# Nanobody mutations against an AlpA family regulator

The target was an AlpA family transcriptional regulator from Desulfuromonadales.

Target sequence: MKTQTRDNKNTETPATAEPFVSVKIAAEFLGIPENTCYKLALSRKVPSYKAGKLRRFKLSELAAWMESNRVAAGE

Starting nanobody, numbered sequentially along the chain: QVQLQESGGGLVQSGGSLRLSCAASRNTPRLYTMGWYRQAPGNQRELVASINIFGYTRYVDSVKGRFTISRDIAENTVYLQMNSLNPEDTAVYYCKGIGIERGEVLYYWGKGTQVTVSS

Folding the sequences together gives this model.
């Protein structure tokens, strides 16, 4: 009678989607002014998302952006 | 057991200087931005200065020209040189580090160091 246990794993929505953050949190993470962060997003120089009229960000993408833009030795 | 440890606070006369230091423990993950915040009694904690891994700095207007933030990325240490102090700078100063884990921001805070500026 061990087969009566239903596998209910499919009912749980994965909570793995990375949360979106506001421009305020993104700017704090990047260490830049909010208006600078917003302007970078509008000019598509940093990864961002539109949520209606709001601009949203994923911190993992901002971290990758910072790593790719890090100035190495002598440059 | 990531810890930020502040030092360099104390009592100083108006017009004087102090240098704050903050070191992160050896097992600290990458801190993309580090900075200093302060809180006077009855007030909210406010940003004083921050510096990111590119060396870009920010300051609250009231400290521009008087305070200088710097960091030693290799030592995971941040400094705040505070010159021309006035009594309005009196507060507990907190070191903050900002990292990321699993897509969420992680804030690391020191325990704070008291800065008291006498008239």
């Amino acid at each position: 009678m061990k087969t009566q246990t239903r596998d209910n794993k499919n009912t749980e929505t994965p909570a793995t989607a990375e949360p979106f953050v506001s421009v305020k949190i993104a700017a704090e993470f990047l260490g830049i002014p909010e208006n600078t962060c917003y302007k970078l997003a509008l000019s598509r120089k940093v990864p961002s998302y539109k949520a209606g009229k709001l601009r949203r960000f994923k911190l993992s993408e901002l971290a990758a952006w910072m790593e790719s833009n890090r100035v190495a030795a002598g440059e | 057991q990531v810890q930020l440890q502040e030092s360099g606070g104390g009592l100083v006369q108006s017009g004087g200087s102090l240098r704050l230091s903050c070191a992160a423990s050896r097992n600290t993950p990458r801190l993309y931005t580090m900075g200093w915040y302060r809180q006077a009694p009855g007030n909210q904690r406010e940003l004083v200065a921050s510096i990111n891994i590119f060396g870009y700095t920010r300051y609250v207007d009231s400290v521009k020209g008087r305070f200088t933030i710097s960091r030693d990325i290799a030592e995971n240490t941040v400094y705040l040189q505070m010159n021309s102090l006035n009594p309005e700078d009196t507060a507990v100063y907190y070191c903050k580090g900002i990292g990321i884990e699993r897509g969420e921001v992680l804030y690391y805070w020191g325990k704070g160091t008291q800065v008291t500026v006498s008239s």

All structures and changes in binding described here were predicted computationally, and none was observed in an experiment.

## 1. Y56->F and G103->E

In the starting nanobody, the first baseline, Y56 in CDR2 lay against target I32 and P33, while G103 in CDR3 grazed target E18, P19 and L59. Mutating both was predicted to weaken binding. The candidate could not be placed reliably. A glutamate near target E18 may have been repelled, although the missing tyrosine hydroxyl could also have mattered.

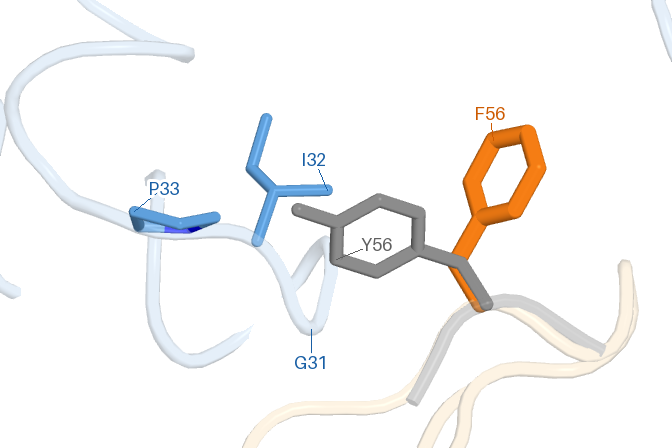
Y56->F near target I32 and P33, with the old side chain gray, the new one orange and target residues blue. Throughout, dashed lines are the polar contacts of just the one model drawn; a bond that most other predictions lack is treated as absent in the text.

## 2. Y32->A and Y56->T

Y32 in CDR1 contacted target F29, A63, M66 and E67, and hydrogen-bonded to E67. Y56 covered target I32 and P33. With both shortened, predicted affinity fell and the binding mode became uncertain, plausibly because so much aromatic surface was removed.

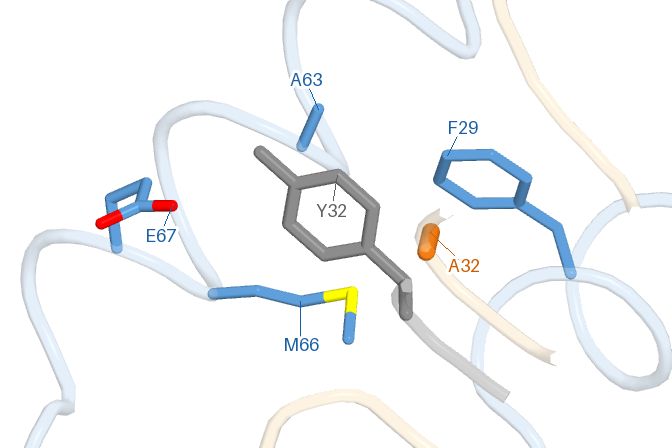
Y32->A with target F29, A63, M66 and E67.

## 3. I53->K and G99->K

I53 in CDR2 rested on target M66, and G99 in CDR3 brushed target F29. The double lysine candidate underperformed in silico. No dependable complex emerged, perhaps because charged groups were costly to bury against these nonpolar residues.

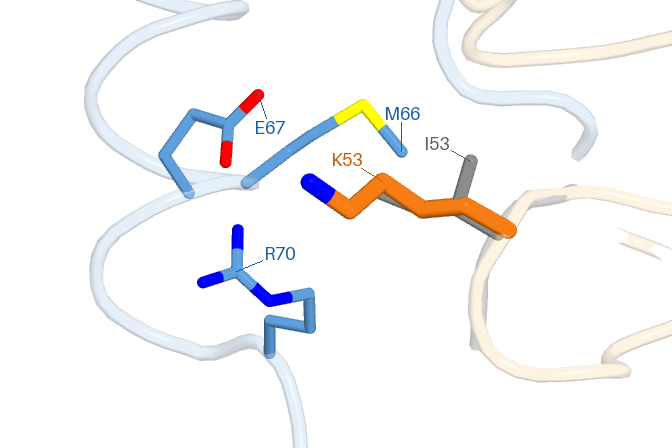
I53->K near target M66, E67 and R70.

## 4. T33->I

T33 in CDR1 hydrogen-bonded to the target backbone at F29 and G31 and sat against G31. The isoleucine candidate was expected to be a weaker binder, and its position on the target was unresolved. Isoleucine keeps threonine's branching but has no hydroxyl, so lost hydrogen bonding was a likely cause.

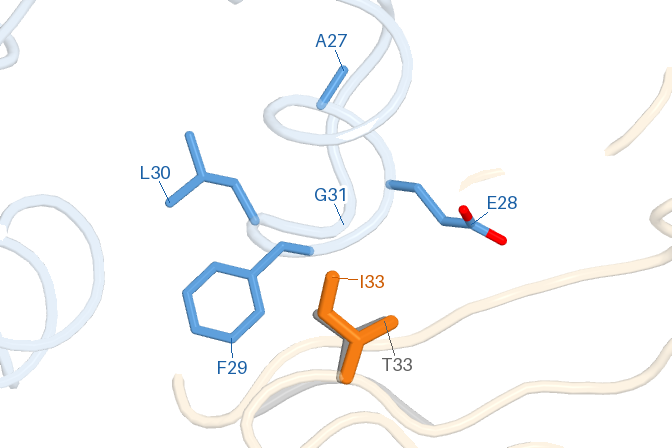
T33->I beside target F29, L30 and G31.

## 5. G103->V

Binder G103 had only marginal contact with target E18, P19 and L59. Valine left predicted affinity essentially unchanged, and the starting design remained the baseline. V103 leaned on target E18 while binder I100 lost contact with target A63, so the gain and loss may have cancelled.

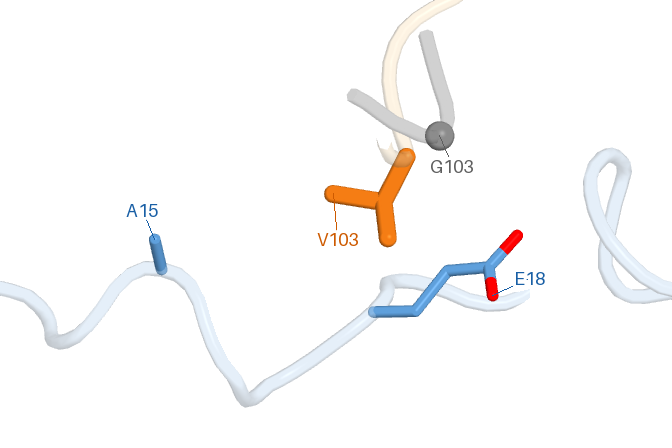
G103->V with target A15 and E18.

## 6. Y32->F and G103->L

These mutations removed the hydroxyl from binder Y32, which hydrogen-bonded to target E67, and enlarged G103 at the edge of target E18, P19 and L59. The candidate was inferior by the score and lacked a trustworthy pose. Since position 103 had tolerated valine, the hydroxyl was a reasonable suspect, but leucine's effect was not separated.

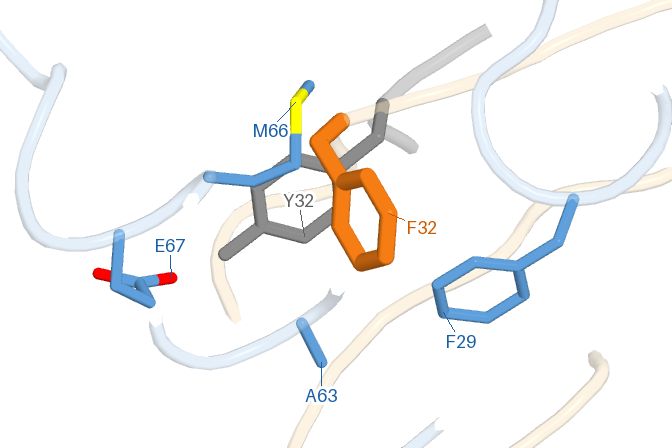
Y32->F among target F29, A63, M66 and E67.

## 7. V105->L

V105 in CDR3 touched only target L59. Leucine was predicted to strengthen binding greatly, and this candidate became the baseline. L105 kept L59 and also reached target I25 and F29, although binder I100 lost target A63. The longer aliphatic side chain probably filled a hydrophobic patch that valine had covered only in part.

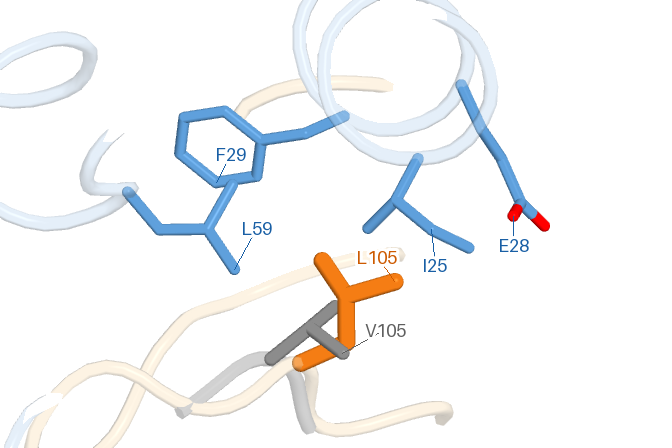
V105->L with target I25, E28, F29 and L59.

## 8. R30->H and I100->V

R30 in CDR1 formed a salt bridge with target E67 but lay near the like-charged target R70. I100 in CDR3 contacted target F29, L59 and S60. Predicted affinity fell sharply. H30 hydrogen-bonded to E67 and R70 with no salt bridge, and V100 no longer reached S60. Either loss may have outweighed any relief of repulsion.

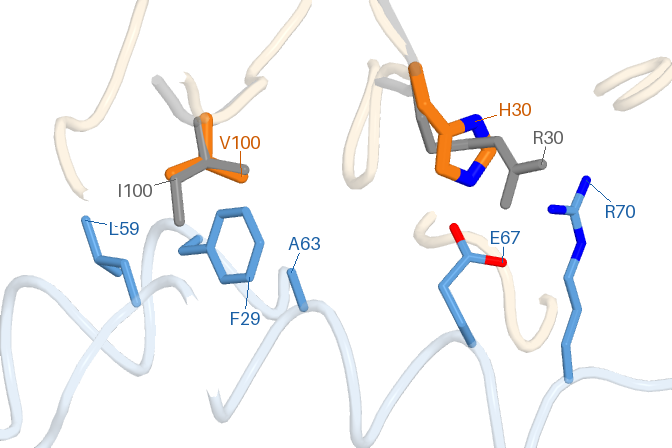
R30->H and I100->V with target F29, L59, E67 and R70.

## 9. K96->Q and Y107->L

Both CDR3 residues engaged target E28, K96 through a salt bridge and Y107 through a hydrogen bond and packing. The candidate was far inferior by the score, with no reliable docking arrangement. Removing a positive charge and a hydroxyl together probably left the E28 carboxylate poorly compensated.

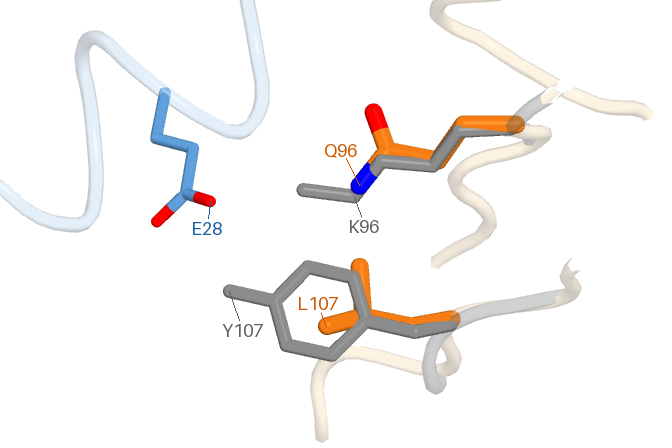
K96->Q and Y107->L around target E28.

## 10. Y32->N and F54->Y

Binder Y32 spanned target F29, A63, M66 and E67, while F54 in CDR2 lay across target W65, M66, N69 and R70. The pair was predicted to weaken binding.

The nanobody shifted, and N32 retained only F29. Y54 hydrogen-bonded to the M66 backbone and contacted M66 and R70, but left W65 and N69. Binder R30 moved away from target E67 and R70, losing its salt bridge, and L105 lost target I25. The new hydrogen bond apparently could not offset these losses.

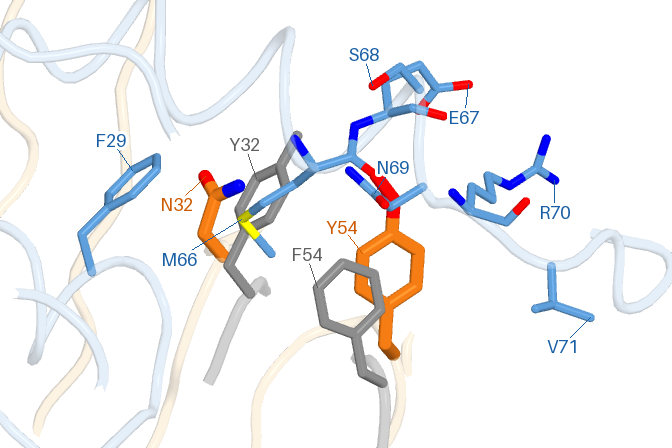
Y32->N and F54->Y with target F29, M66, E67 and R70.

## 11. Y32->T and Y56->F

Binder Y32, hydrogen-bonded to target E67, was shortened, and Y56, against target I32 and P33, lost its hydroxyl. The result was expected to be a much weaker binder. Its pose was uncertain, but threonine was probably too short to replace the tyrosine's reach.

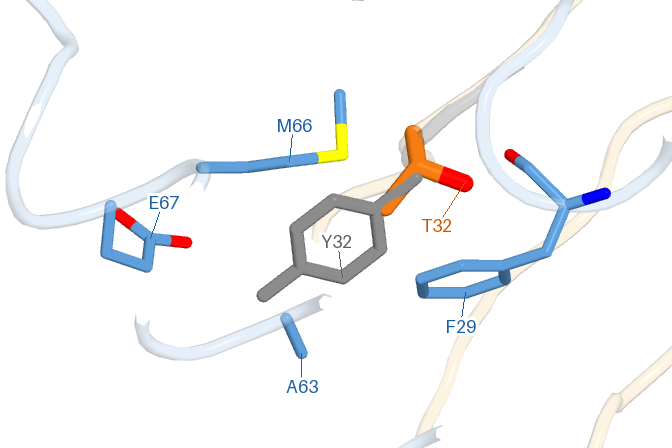
Y32->T near target F29, A63, M66 and E67.

## 12. Y56->D and G99->V

Binder Y56 covered target I32 and P33, and G99 skimmed target F29. The candidate underperformed badly in silico and yielded no credible complex. Aspartate may have been a poor match for that nonpolar surface, or valine may have crowded the CDR3 loop.

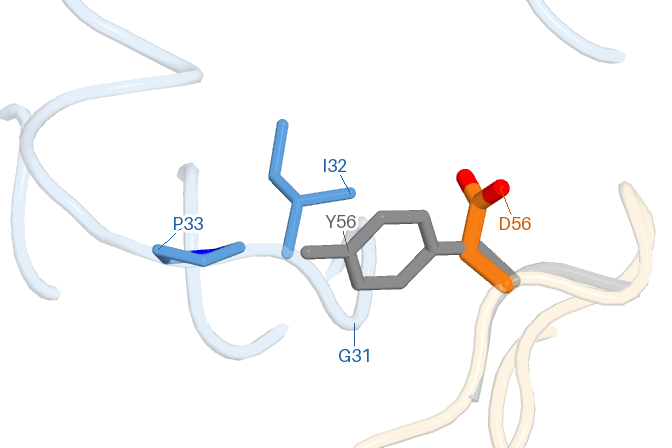
Y56->D beside target G31, I32 and P33.

## 13. Y32->G

This mutation removed the whole binder side chain that met target F29, A63, M66 and E67. Predicted affinity dropped steeply, and no binding mode was well supported. As the only change, it showed that the modelled interface depended on Y32, presumably for packing and hydrogen bonding, although glycine could also have loosened CDR1.

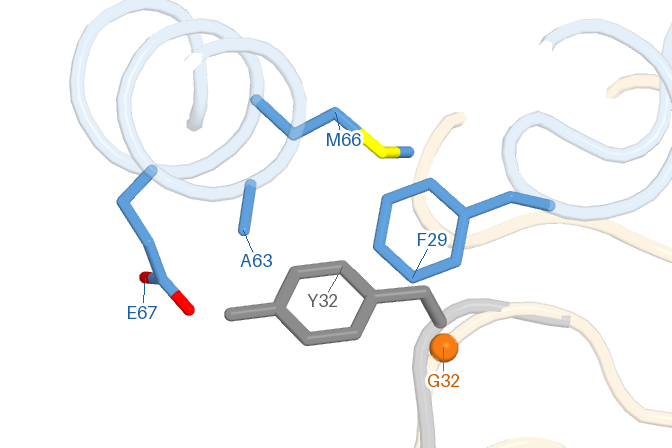
Y32->G with target F29, A63, M66 and E67.

## 14. Y32->L and L105->F

Binder Y32 packed around target M66 and hydrogen-bonded to E67, while L105 contacted target I25, F29 and L59. The mutations were predicted to weaken binding severely, and the pose was left in doubt. Losing Y32 may have been sufficient, so tolerance for phenylalanine at 105 remained unknown.

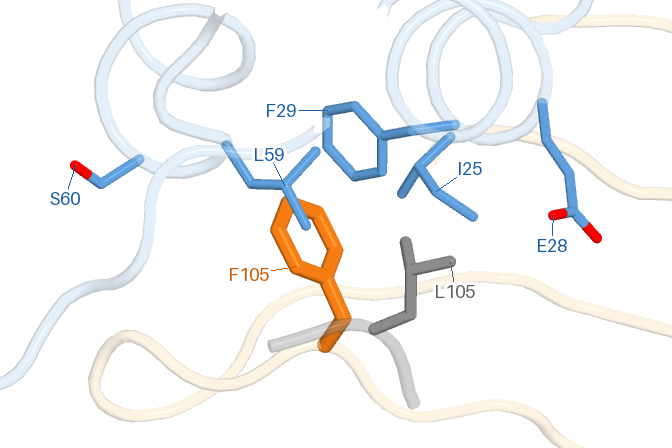
L105->F near target I25, F29 and L59.

## 15. F54->Y and G99->L

Binder F54 rested on target W65, M66, N69 and R70, and G99 lay just beside target F29. By the score, this candidate was markedly inferior. It could not be positioned with confidence. As with lysine and valine, a side chain at 99 may not have fitted, but the added hydroxyl at 54 could also have contributed.

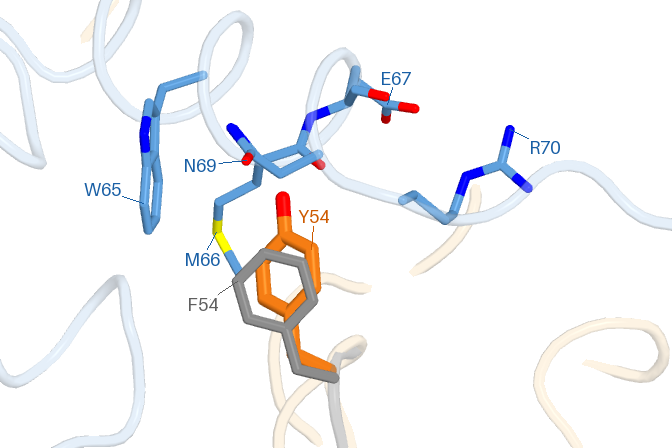
F54->Y with target W65, M66, N69 and R70.

## 16. Y56->F and Y107->W

Binder Y56 contacted target I32 and P33, and Y107 both touched and hydrogen-bonded to target E28. Predicted affinity fell. F56 preserved the tyrosine's contacts, whereas W107 scarcely met E28. This pointed to the lost E28 interaction, although neither mutation was tested alone.

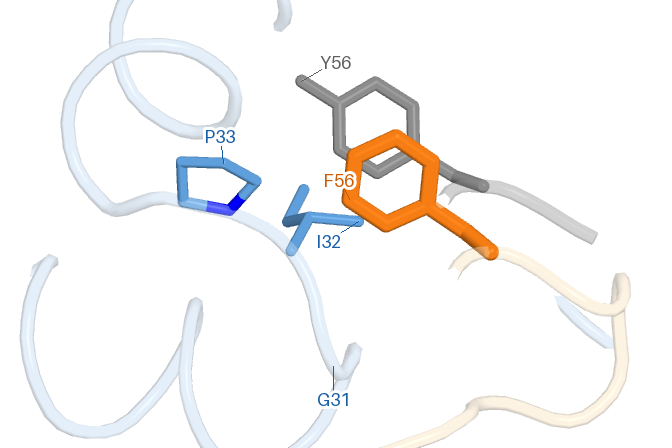
Y56->F against target G31, I32 and P33.

## 17. F54->L and E104->Y

Binder F54 covered target W65, M66, N69 and R70, while E104 in CDR3 made only glancing contact with target L59. The candidate outperformed the baseline in silico and replaced it.

L54 kept the same partners, suggesting that a ring was unnecessary there, and Y104 settled against target P19. The benefit could have come from leucine's fit, the new packing, or removal of a negative charge near target E18 and E28.

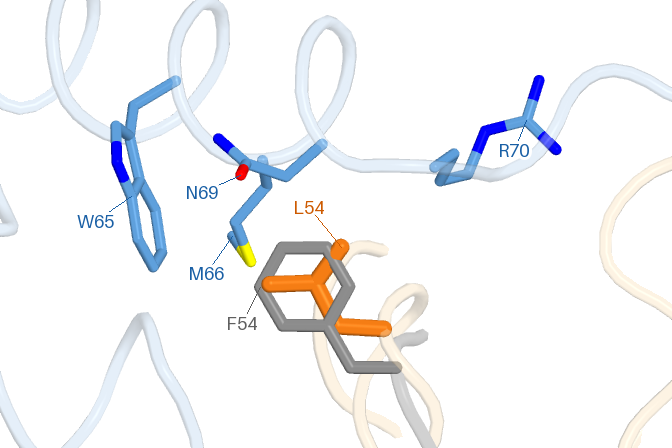
F54->L among target W65, M66, N69 and R70.

## 18. Y104->L and Y107->R

Binder Y104 lay on target P19, and Y107 hydrogen-bonded to and packed against target E28. Predicted affinity rose, and both mutations were carried forward.

R107 kept the packing and formed a salt bridge with E28, which binder L105 now also touched. L104 only grazed target P19 and L59. Charge pairing was the likelier explanation, though it was not isolated.

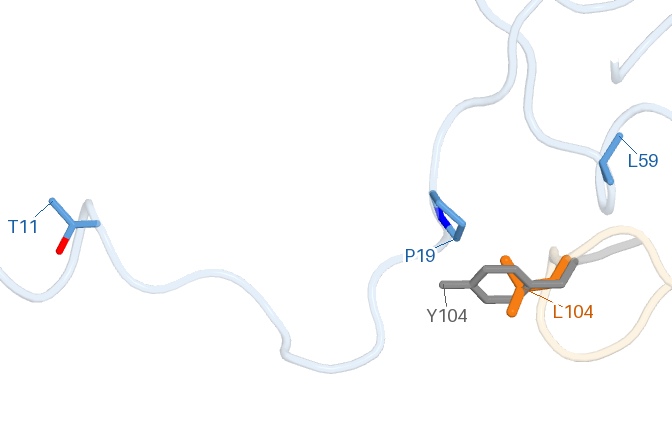
Y104->L near target P19 and L59.

## 19. Y32->H and I53->H

Binder Y32 met target F29, A63, M66 and E67, and I53 now contacted target M66 and R70. The double histidine candidate was expected to be a far weaker binder.

H32 kept only F29, and H53 only M66. Binder L105 also lost target I25, and R107 no longer packed on target E28. The polar imidazole rings apparently could not reproduce the original fit.

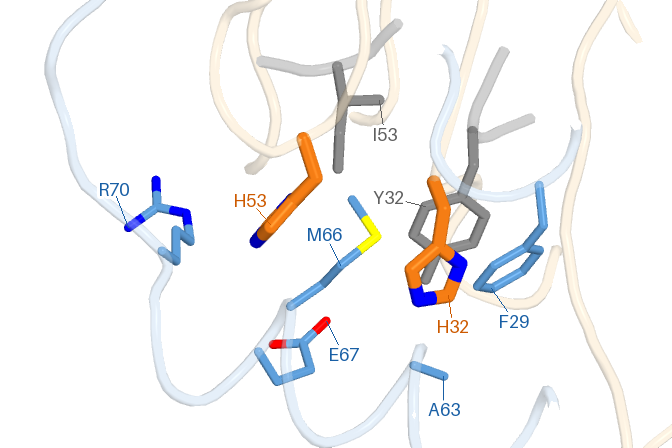
Y32->H and I53->H with target F29, M66, E67 and R70.

## Final design and target preferences

Candidate 18 was the best overall. It differed from the start by F54->L, E104->L, V105->L and Y107->R, had a confidently modelled interface, and was predicted to bind much more strongly.

Final sequence: QVQLQESGGGLVQSGGSLRLSCAASRNTPRLYTMGWYRQAPGNQRELVASINILGYTRYVDSVKGRFTISRDIAENTVYLQMNSLNPEDTAVYYCKGIGIERGLLLRYWGKGTQVTVSS

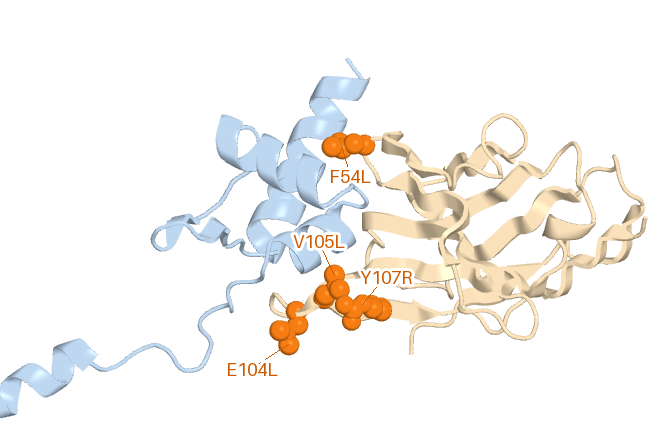
The final complex, with the target pale blue, the binder pale orange and the mutated side chains as orange spheres.

The predictions favored aliphatic coverage of the target patch around I25, F29 and L59, supplied by binder I98, I100 and especially L105. Target M66 and its neighbors suited nonpolar I53 and L54. Acidic target residues paired with positive side chains: E28 with binder K96 and R107, and E67 with R30.

They also favored keeping binder Y32, which combined ring packing with a hydrogen bond to target E67, and the small, polar T33, which joined N52 in hydrogen-bonding to the target backbone from F29 to G31. Binder positions 103 and 104 appeared more permissive.

The changes to avoid, by these predictions, were replacing Y32, removing the T33 hydroxyl and depriving target E28 of polar partners. Enlarging G99 or putting polar or charged groups at 53 and 54 also looked unfavorable, although that evidence came only from paired mutations.